# Reading an antibody interface on prostaglandin E synthase 2

The target is the GST C-terminal domain of human prostaglandin E synthase 2: YIVREGKFGAVEGAVAKYMGAAAMYLISKRLKSRHRLQDNVREDLYEAADKWVAAVGKDRPFMGGQKPNLADLAVYGVLRVMEGLDAFDDLMQHTHIQPWYLRVERAITEASPAH

The starting binder is an antibody Fv: VH: EVQLVESGGGLVQPGGSLRLSCAASGFTFSDYYMNWVRQAPGKGLEWVGEIFSKIRSYTTHYAESVKGRFTISRDDSKNSLYLQMNSLKTEDTAVYYCARLPDYEVDPKDDDYYFDPWGQGTTVTVSS VL: DIVMTQTPLSLSVTPGQPASISCKSSQSLRSSVGISFLNWVLQKPGQSPQRLIYEASKRASGVPDRFSGSGSGTDFTLKISRVEAEDVGVYYCMQNRLRPTFGQGTKLEIK

This is the structural model for those sequences.
Amino acid sequence: YIVREGKFGAVEGAVAKYMGAAAMYLISKRLKSRHRLQDNVREDLYEAADKWVAAVGKDRPFMGGQKPNLADLAVYGVLRVMEGLDAFDDLMQHTHIQPWYLRVERAITEASPAH
Amino acid sequence: EVQLVESGGGLVQPGGSLRLSCAASGFTFSDYYMNWVRQAPGKGLEWVGEIFSKIRSYTTHYAESVKGRFTISRDDSKNSLYLQMNSLKTEDTAVYYCARLPDYEVDPKDDDYYFDPWGQGTTVTVSS
Amino acid sequence: DIVMTQTPLSLSVTPGQPASISCKSSQSLRSSVGISFLNWVLQKPGQSPQRLIYEASKRASGVPDRFSGSGSGTDFTLKISRVEAEDVGVYYCMQNRLRPTFGQGTKLEIK
């Protein structure tokens, strides 16, 4: 927790905020029939998702190391709101974020109270 | 070609120990979780345990029936998976399979996401 | 652990007739991604297990069209539209949402 440095937090925060804004825009646009605008935002979200995956890197399962940190949970929470949308399914198909997403989900599930 | 080959099975007395090995080839062994699954004579499949990859610190998990007696380890430089079995019981008599079970943490875009190799099994008999 | 319960445990089918095997889990196998982590595995006599169905309904490579999987959440079904002699063996459901667990198996025989 205290080990996290400000420069790592700034990078993580910037990616999370950008990903959040893109996701919220797509959710908003689901009620509107402007497919071309949605395609641009989807591609931006795909790029942000792959930047997030690159920032986590291949040497740790989470941005927080061996356990999810607040940035992991924030990004997970934003994406979870998109569940059930075509954009969510497409995100999982067009990017490399699914393994990280499922790692966070499993970590949350295993930390949940028993029965 | 993807292959898993188990070895080290045999006859052992109750209370004894045995070490099984599994040699892997044809895939990047170090990237994947590995599993041991057993099948007692005339019985169904029973998951024994798993070992995670290096990125997850080689974390292990075990079925309750073997916890504290069995230890899973791996050597990524040798593409090898191991099962150390101690305090063996007659109930541990089974064919033991080395397997790569489905792992949803693997990227679906990887060529070998849909490969679920199982070995041919090695027989362990625990009998007086 | 997630308990997997199969019914029936034994099934005898006339060739060319359909077969259906049920699997029920003690917890939901549906992830927040929308994937149901339910697999069907066949062990033919004298052979190692092989996967037939993954993600509840997706056929593995080389699996004939007569095999289909359905269900979500806690209730799952494997159907064989027309049973053939080569389908003989023991069918297991297996979950991989958490630590893997198997059903008891369903032995399929030809009448």

The site combines helices and loops. The target's helices offer hydrophobic side chains (Phe88, Met92, Pro99, Tyr101, Leu102) among polar and charged ones (Gln93, Gln98, Arg103, Glu105, Arg106). Its loops contribute the stretch from Lys58 to Phe62, along with Gln66, Glu83, Thr95 and His96.

Binder residues are marked heavy or light, and unmarked residues belong to the target. Numbering runs sequentially along each chain. None of these antibodies has been made or assayed, so every structure and outcome is a prediction. Each variant is built on, and compared with, the best design so far, called the baseline. The first baseline is the starting Fv, which has no reliable placement on the target.

## 1. Heavy E105N

With heavy E105N, in CDR-H3, the design ranks about level with the baseline. The mutation trades a carboxylate for a shorter, neutral amide. The binding pose is uncertain both before and after, so there are no contacts to interpret. The starting Fv remains the baseline.

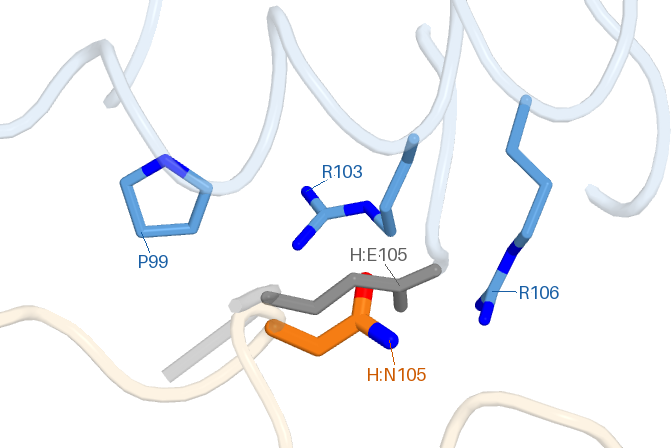
Heavy E105N is shown with the old side chain in gray, the new one in orange, and target Pro99, Arg103 and Arg106 in blue. Throughout, dashed lines are the polar contacts of just the one model drawn; the description keeps to bonds found in a majority of the models.

## 2. Heavy I55A / light S32G

The pair heavy I55A / light S32G ranks higher, and a credible pose emerges. In CDR-H2, heavy Ala55 rests against Asp59 and hydrogen-bonds through its backbone to Gln66. In CDR-L1, the backbone of light Gly32 bonds to target Glu105.

Both mutations remove side-chain atoms, which may help the loops settle against the target, but neither can be credited alone. Both enter the baseline.

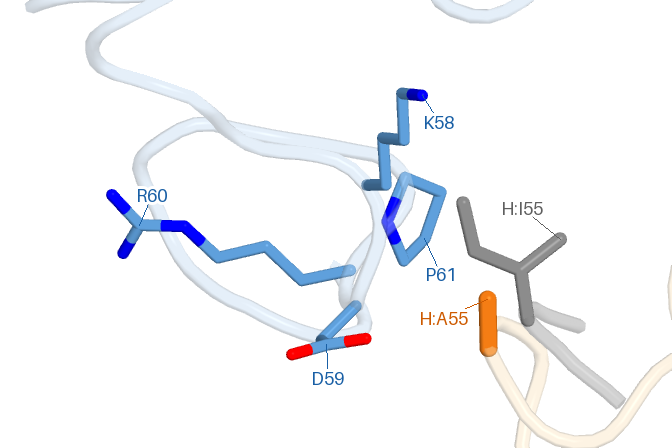
Heavy I55A appears with target Lys58, Asp59, Arg60 and Pro61.

## 3. Heavy P108W / light G32Y

Combining heavy P108W / light G32Y gives a variant that ranks far lower. In the baseline, heavy Pro108 of CDR-H3 only grazes Gln98 and Pro99, while light Gly32 bonds to target Glu105. With two large aromatic groups added, the Fv can no longer be placed reliably. Crowding or a change in loop shape could be responsible, at either position. Neither mutation is kept.

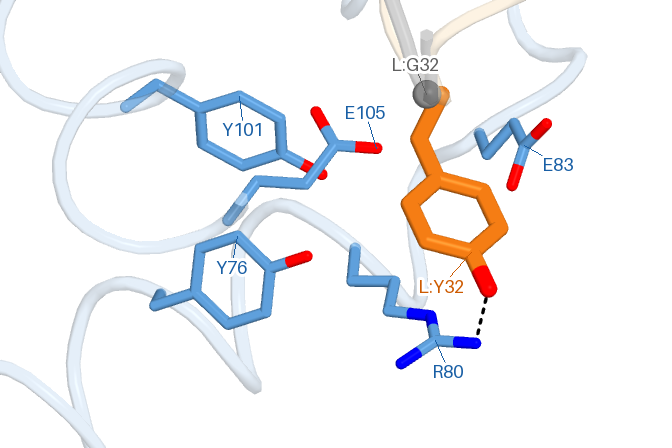
Light G32Y is drawn with target Tyr76, Arg80, Glu83, Tyr101 and Glu105.

## 4. Light R97W/L98S

Light R97W/L98S, in CDR-L3, ranks higher. The old residues both skim Arg106 and Thr109, and light Leu98 also brushes Glu110. Now light Trp97 lies against target Leu102, Glu105 and Arg106 and makes a backbone hydrogen bond to Arg106. Light Ser98 has only marginal contact with that arginine.

The gain comes despite the loss of a salt bridge between heavy Glu50 and Arg106. An indole can cover both a leucine and the aliphatic stems of charged side chains, which is a plausible explanation, although the serine's share is unknown. Both mutations are carried forward.

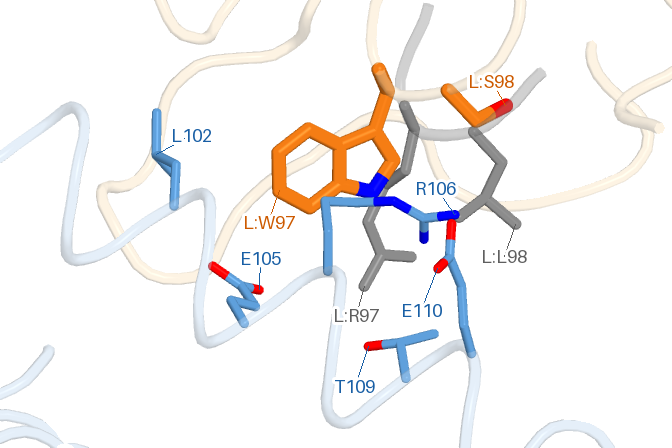
Light R97W/L98S is shown with target Leu102, Glu105, Arg106, Thr109 and Glu110.

## 5. Heavy D103N

Heavy D103N also ranks higher and joins the baseline. This CDR-H3 position has no persistent contact with the target in either form, so contacts do not explain the gain. Asparagine keeps roughly the shape of aspartate without its charge, which might affect the loop's conformation.

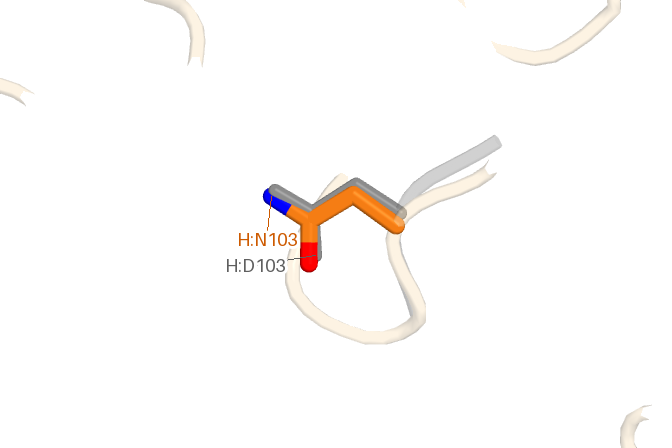
Heavy D103N is shown with no target residue near enough to draw.

## 6. Heavy F115E

The heavy F115E variant ranks slightly higher. At the base of CDR-H3, an aromatic ring gives way to a carboxylate, and neither engages the target steadily. The interface offers no reason for this small improvement. The mutation is retained.

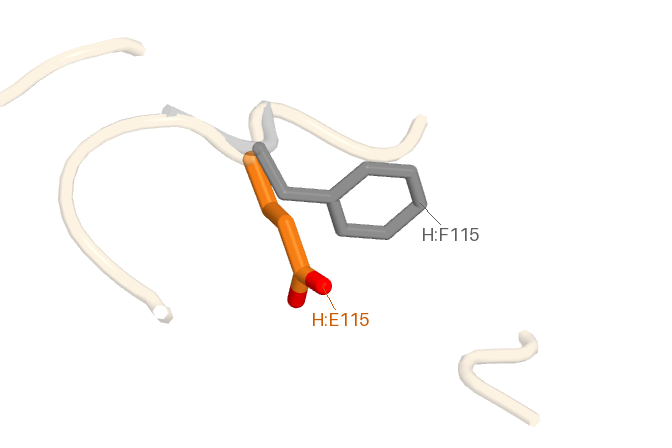
Heavy F115E appears without target residues, as none lies close enough.

## 7. Light G32P

Light G32P ranks far lower than the baseline. Proline presses against target Leu102 and Glu105, but glycine's backbone hydrogen bond to Glu105 disappears. Light Trp97 also loses its packing on that glutamate and its bond to Arg106, and heavy Pro108 loses its packing on Pro99. A new salt bridge from heavy Asp31 to Lys58 does not make up the difference.

Proline has no amide hydrogen and restricts backbone angles, so it probably disrupts the way CDR-L1 meets the helix. Light Gly32 stays.

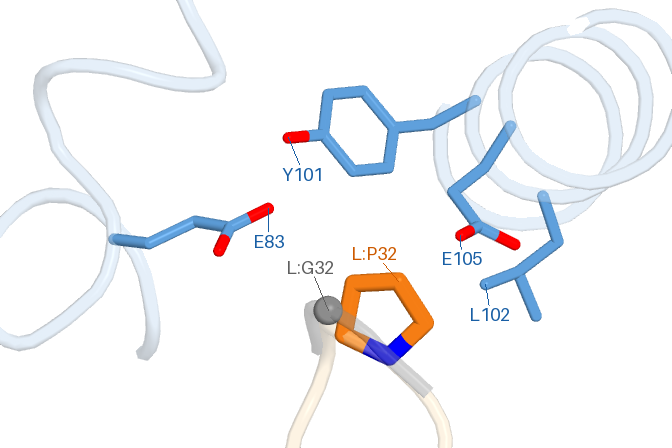
Light G32P is drawn with target Glu83, Tyr101, Leu102 and Glu105.

## 8. Heavy D107H / light S31K

With heavy D107H / light S31K, the design ranks much lower. Heavy Asp107, in CDR-H3, hydrogen-bonds to His96 and sits against Pro99, whereas histidine keeps only a faint touch on Pro99. Light position 31 grazes target Leu102 and Glu105 as either serine or lysine.

Elsewhere, heavy Ala55 leaves Asp59 and heavy Tyr104 leaves Leu102, while heavy Asp31 and heavy Glu105 gain contacts. Losing the His96 bond is a reasonable suspect, but the added lysine may matter too. Both mutations are dropped.

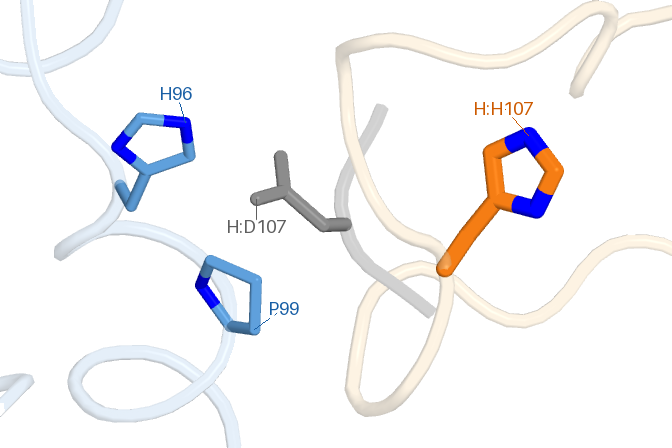
Heavy D107H is shown with target His96 and Pro99.

## 9. Heavy S57Q / light W97E

Heavy S57Q / light W97E ranks lower. In CDR-H2, heavy Ser57 hydrogen-bonds to Gln66, whereas glutamine merely leans on it. Light Glu97 preserves the backbone bond to Arg106 but none of the tryptophan's packing.

Each mutation thus removes an interaction, and either could account for the decline. New contacts, including a hydrogen bond from heavy Tyr104 to Arg106, appear not to compensate. The baseline is unchanged.

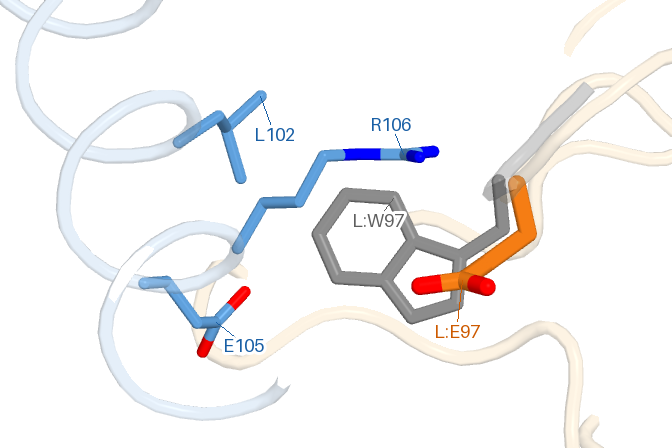
Light W97E appears with target Leu102, Glu105 and Arg106.

## 10. Light G32K

Light G32K ranks about the same as the baseline. Lysine retains the backbone bond to target Glu105 and lies along both that residue and Glu83. Meanwhile, hydrogen bonds from heavy Ser57 to Gln66 and from heavy Lys109 to the Met92 backbone are lost, perhaps cancelling the benefit.

The position can therefore hold a long side chain, which suggests that proline's problem lies in its backbone. Glycine is kept.

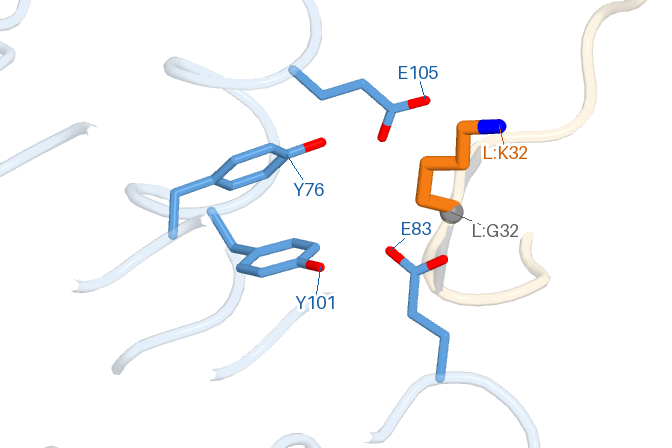
Light G32K is drawn with target Tyr76, Glu83, Tyr101 and Glu105.

## 11. Light S31T

The CDR-L1 mutation light S31T ranks lower. Serine brushes target Leu102 and Glu105, while threonine, with its extra methyl group, packs against Leu102. Heavy Thr59 and heavy His61 also reach the target's terminal His115.

The same two heavy-chain hydrogen bonds vanish as in variant 10. Because that variant holds its rank, their loss is an incomplete explanation here. Closer local packing evidently does not guarantee a better design, and serine stays.

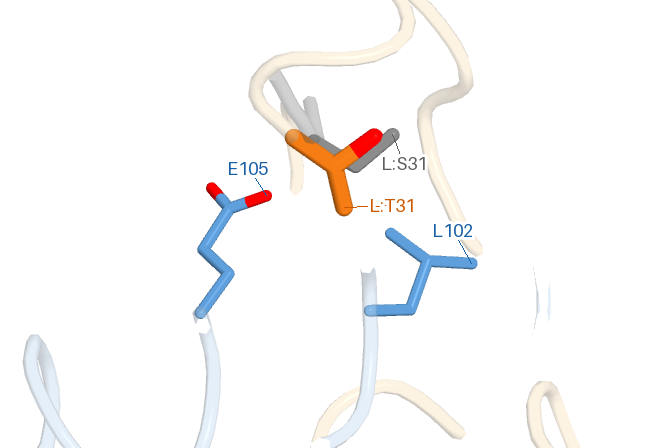
Light S31T is shown with target Leu102 and Glu105.

## 12. Heavy A55W

Heavy A55W ranks slightly higher and becomes the baseline. Alanine packs only against Asp59, but tryptophan spreads across Lys58, Asp59, Arg60, Pro61 and Arg103 while keeping the backbone bond to Gln66. Its flat ring likely suits the proline and the long stems of lysine and arginine, although the gain is modest for so much added contact.

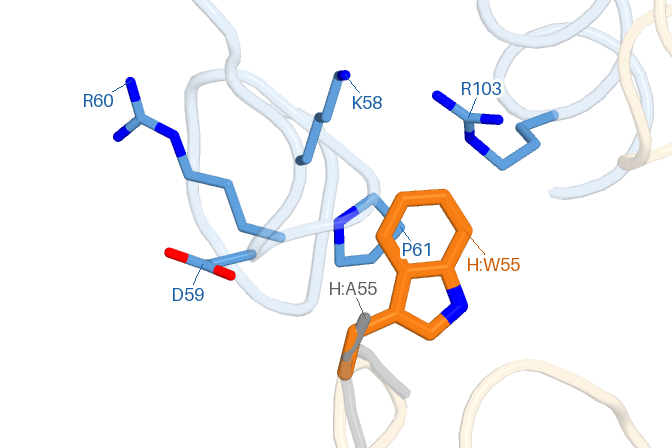
Heavy A55W appears with target Lys58, Asp59, Arg60, Pro61 and Arg103.

## 13. Heavy K109D

Reversing a CDR-H3 charge with heavy K109D leaves the design ranking far lower. Lysine hydrogen-bonds to the backbones of Met92, Gln93 and Thr95 and rests on His96. Aspartate makes no lasting contact, and heavy Asp107 loses its hold on His96 and Pro99 as well.

An ammonium group suits the carbonyl oxygens exposed at the end of a helix, whereas a short carboxylate cannot donate to them and is probably repelled. A new salt bridge between heavy Glu105 and Arg106 does not rescue the variant, so lysine remains.

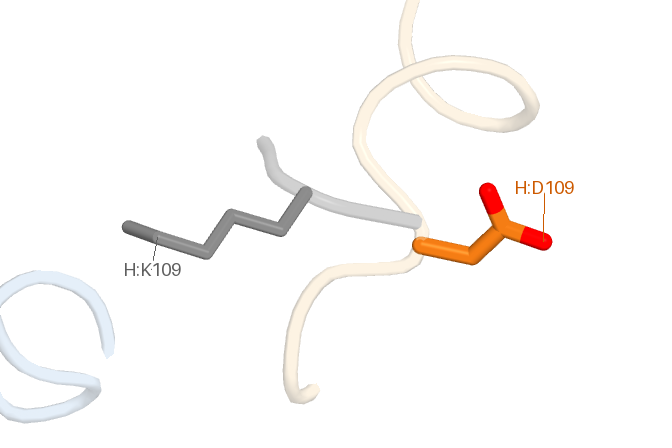
Heavy K109D is shown with the old binder laid onto the new pose and no target residue close enough to draw.

## 14. Heavy D107T / light G32Y

The combination heavy D107T / light G32Y ranks far lower. Threonine gives up the aspartate's contacts with His96 and Pro99. Tyrosine keeps the backbone bond to target Glu105, adds a hydrogen bond to Arg80, and packs against target Arg80, Glu83, Tyr101 and Glu105. However, heavy Trp55 slips off Asp59 and heavy Tyr104 off Leu102.

Both replacements of heavy Asp107 accompany large drops, but so do both appearances of light Tyr32. Neither change is examined alone, so the cause is unresolved. The pair is discarded.

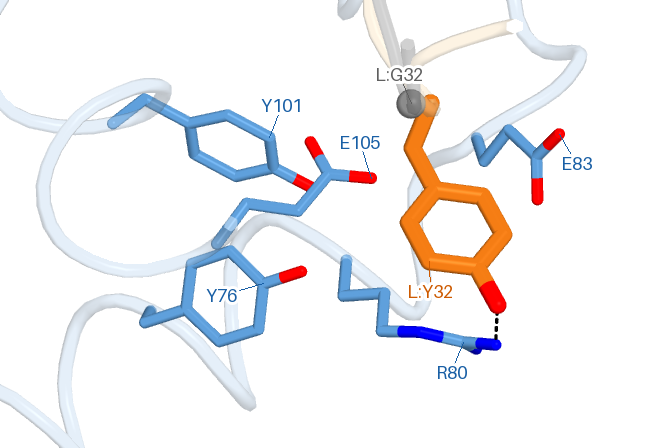
Light G32Y is shown with target Tyr76, Arg80, Glu83, Tyr101 and Glu105.

## 15. Heavy W55L

Heavy W55L ranks lower. Leucine maintains the backbone bond to Gln66 and the packing on Asp59, Arg60 and Pro61, but no longer reaches Lys58 or Arg103. Heavy Lys109 also shifts its packing from His96 to Gln93.

Since alanine trails tryptophan only slightly, size alone cannot explain this result. A branched side chain may fit less well than either a methyl group or a flat ring. Tryptophan is retained.

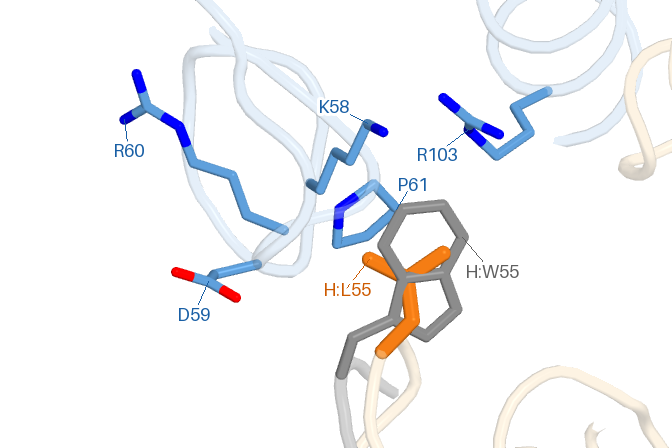
Heavy W55L is drawn with target Lys58, Asp59, Arg60, Pro61 and Arg103.

## The resulting design

The best design is variant 12, which carries heavy I55W/D103N/F115E and light S32G/R97W/L98S. It ranks far higher than the start and has a confidently predicted interface.

Its sequence is: VH: EVQLVESGGGLVQPGGSLRLSCAASGFTFSDYYMNWVRQAPGKGLEWVGEIFSKWRSYTTHYAESVKGRFTISRDDSKNSLYLQMNSLKTEDTAVYYCARLPNYEVDPKDDDYYEDPWGQGTTVTVSS VL: DIVMTQTPLSLSVTPGQPASISCKSSQSLRSGVGISFLNWVLQKPGQSPQRLIYEASKRASGVPDRFSGSGSGTDFTLKISRVEAEDVGVYYCMQNWSRPTFGQGTKLEIK

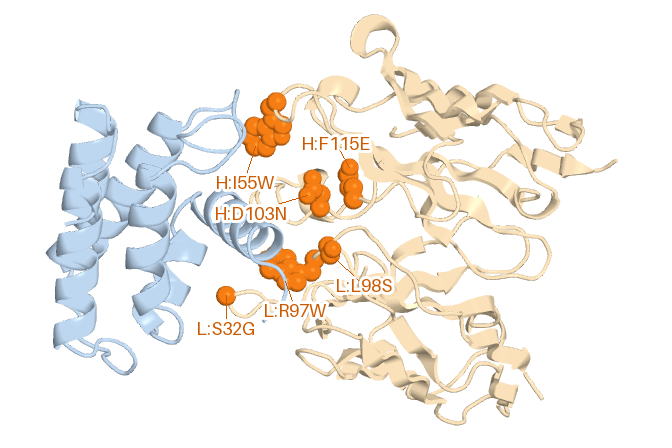
The final complex is shown with the target in pale blue, the binder in pale orange, and the side chains that differ from the start as orange spheres.

## What this target wants from a binder

The predictions favor hydrophobic cover around Leu102, supplied here by light Trp97, light Phe37 and heavy Tyr104, with light Val33 extending it to Phe88, Met92 and Tyr101. Over the loop from Lys58 to Pro61, they favor tryptophan at heavy 55, with alanine close behind.

For polar contacts, they favor a long, positive hydrogen-bond donor at heavy 109, facing the backbones of Met92, Gln93 and Thr95. With less certainty, they favor aspartate at heavy 107 beside His96. Light 32 does best with a backbone able to bond to target Glu105, as glycine and lysine both allow. Away from direct contact, heavy Asn103 and, slightly, heavy Glu115 are preferred for reasons that remain unclear.

The single changes to avoid are proline at light 32, threonine at light 31, aspartate at heavy 109 and leucine at heavy 55. Each gains contacts somewhere while giving up others, so the predictions favor adding packing where the existing interactions survive.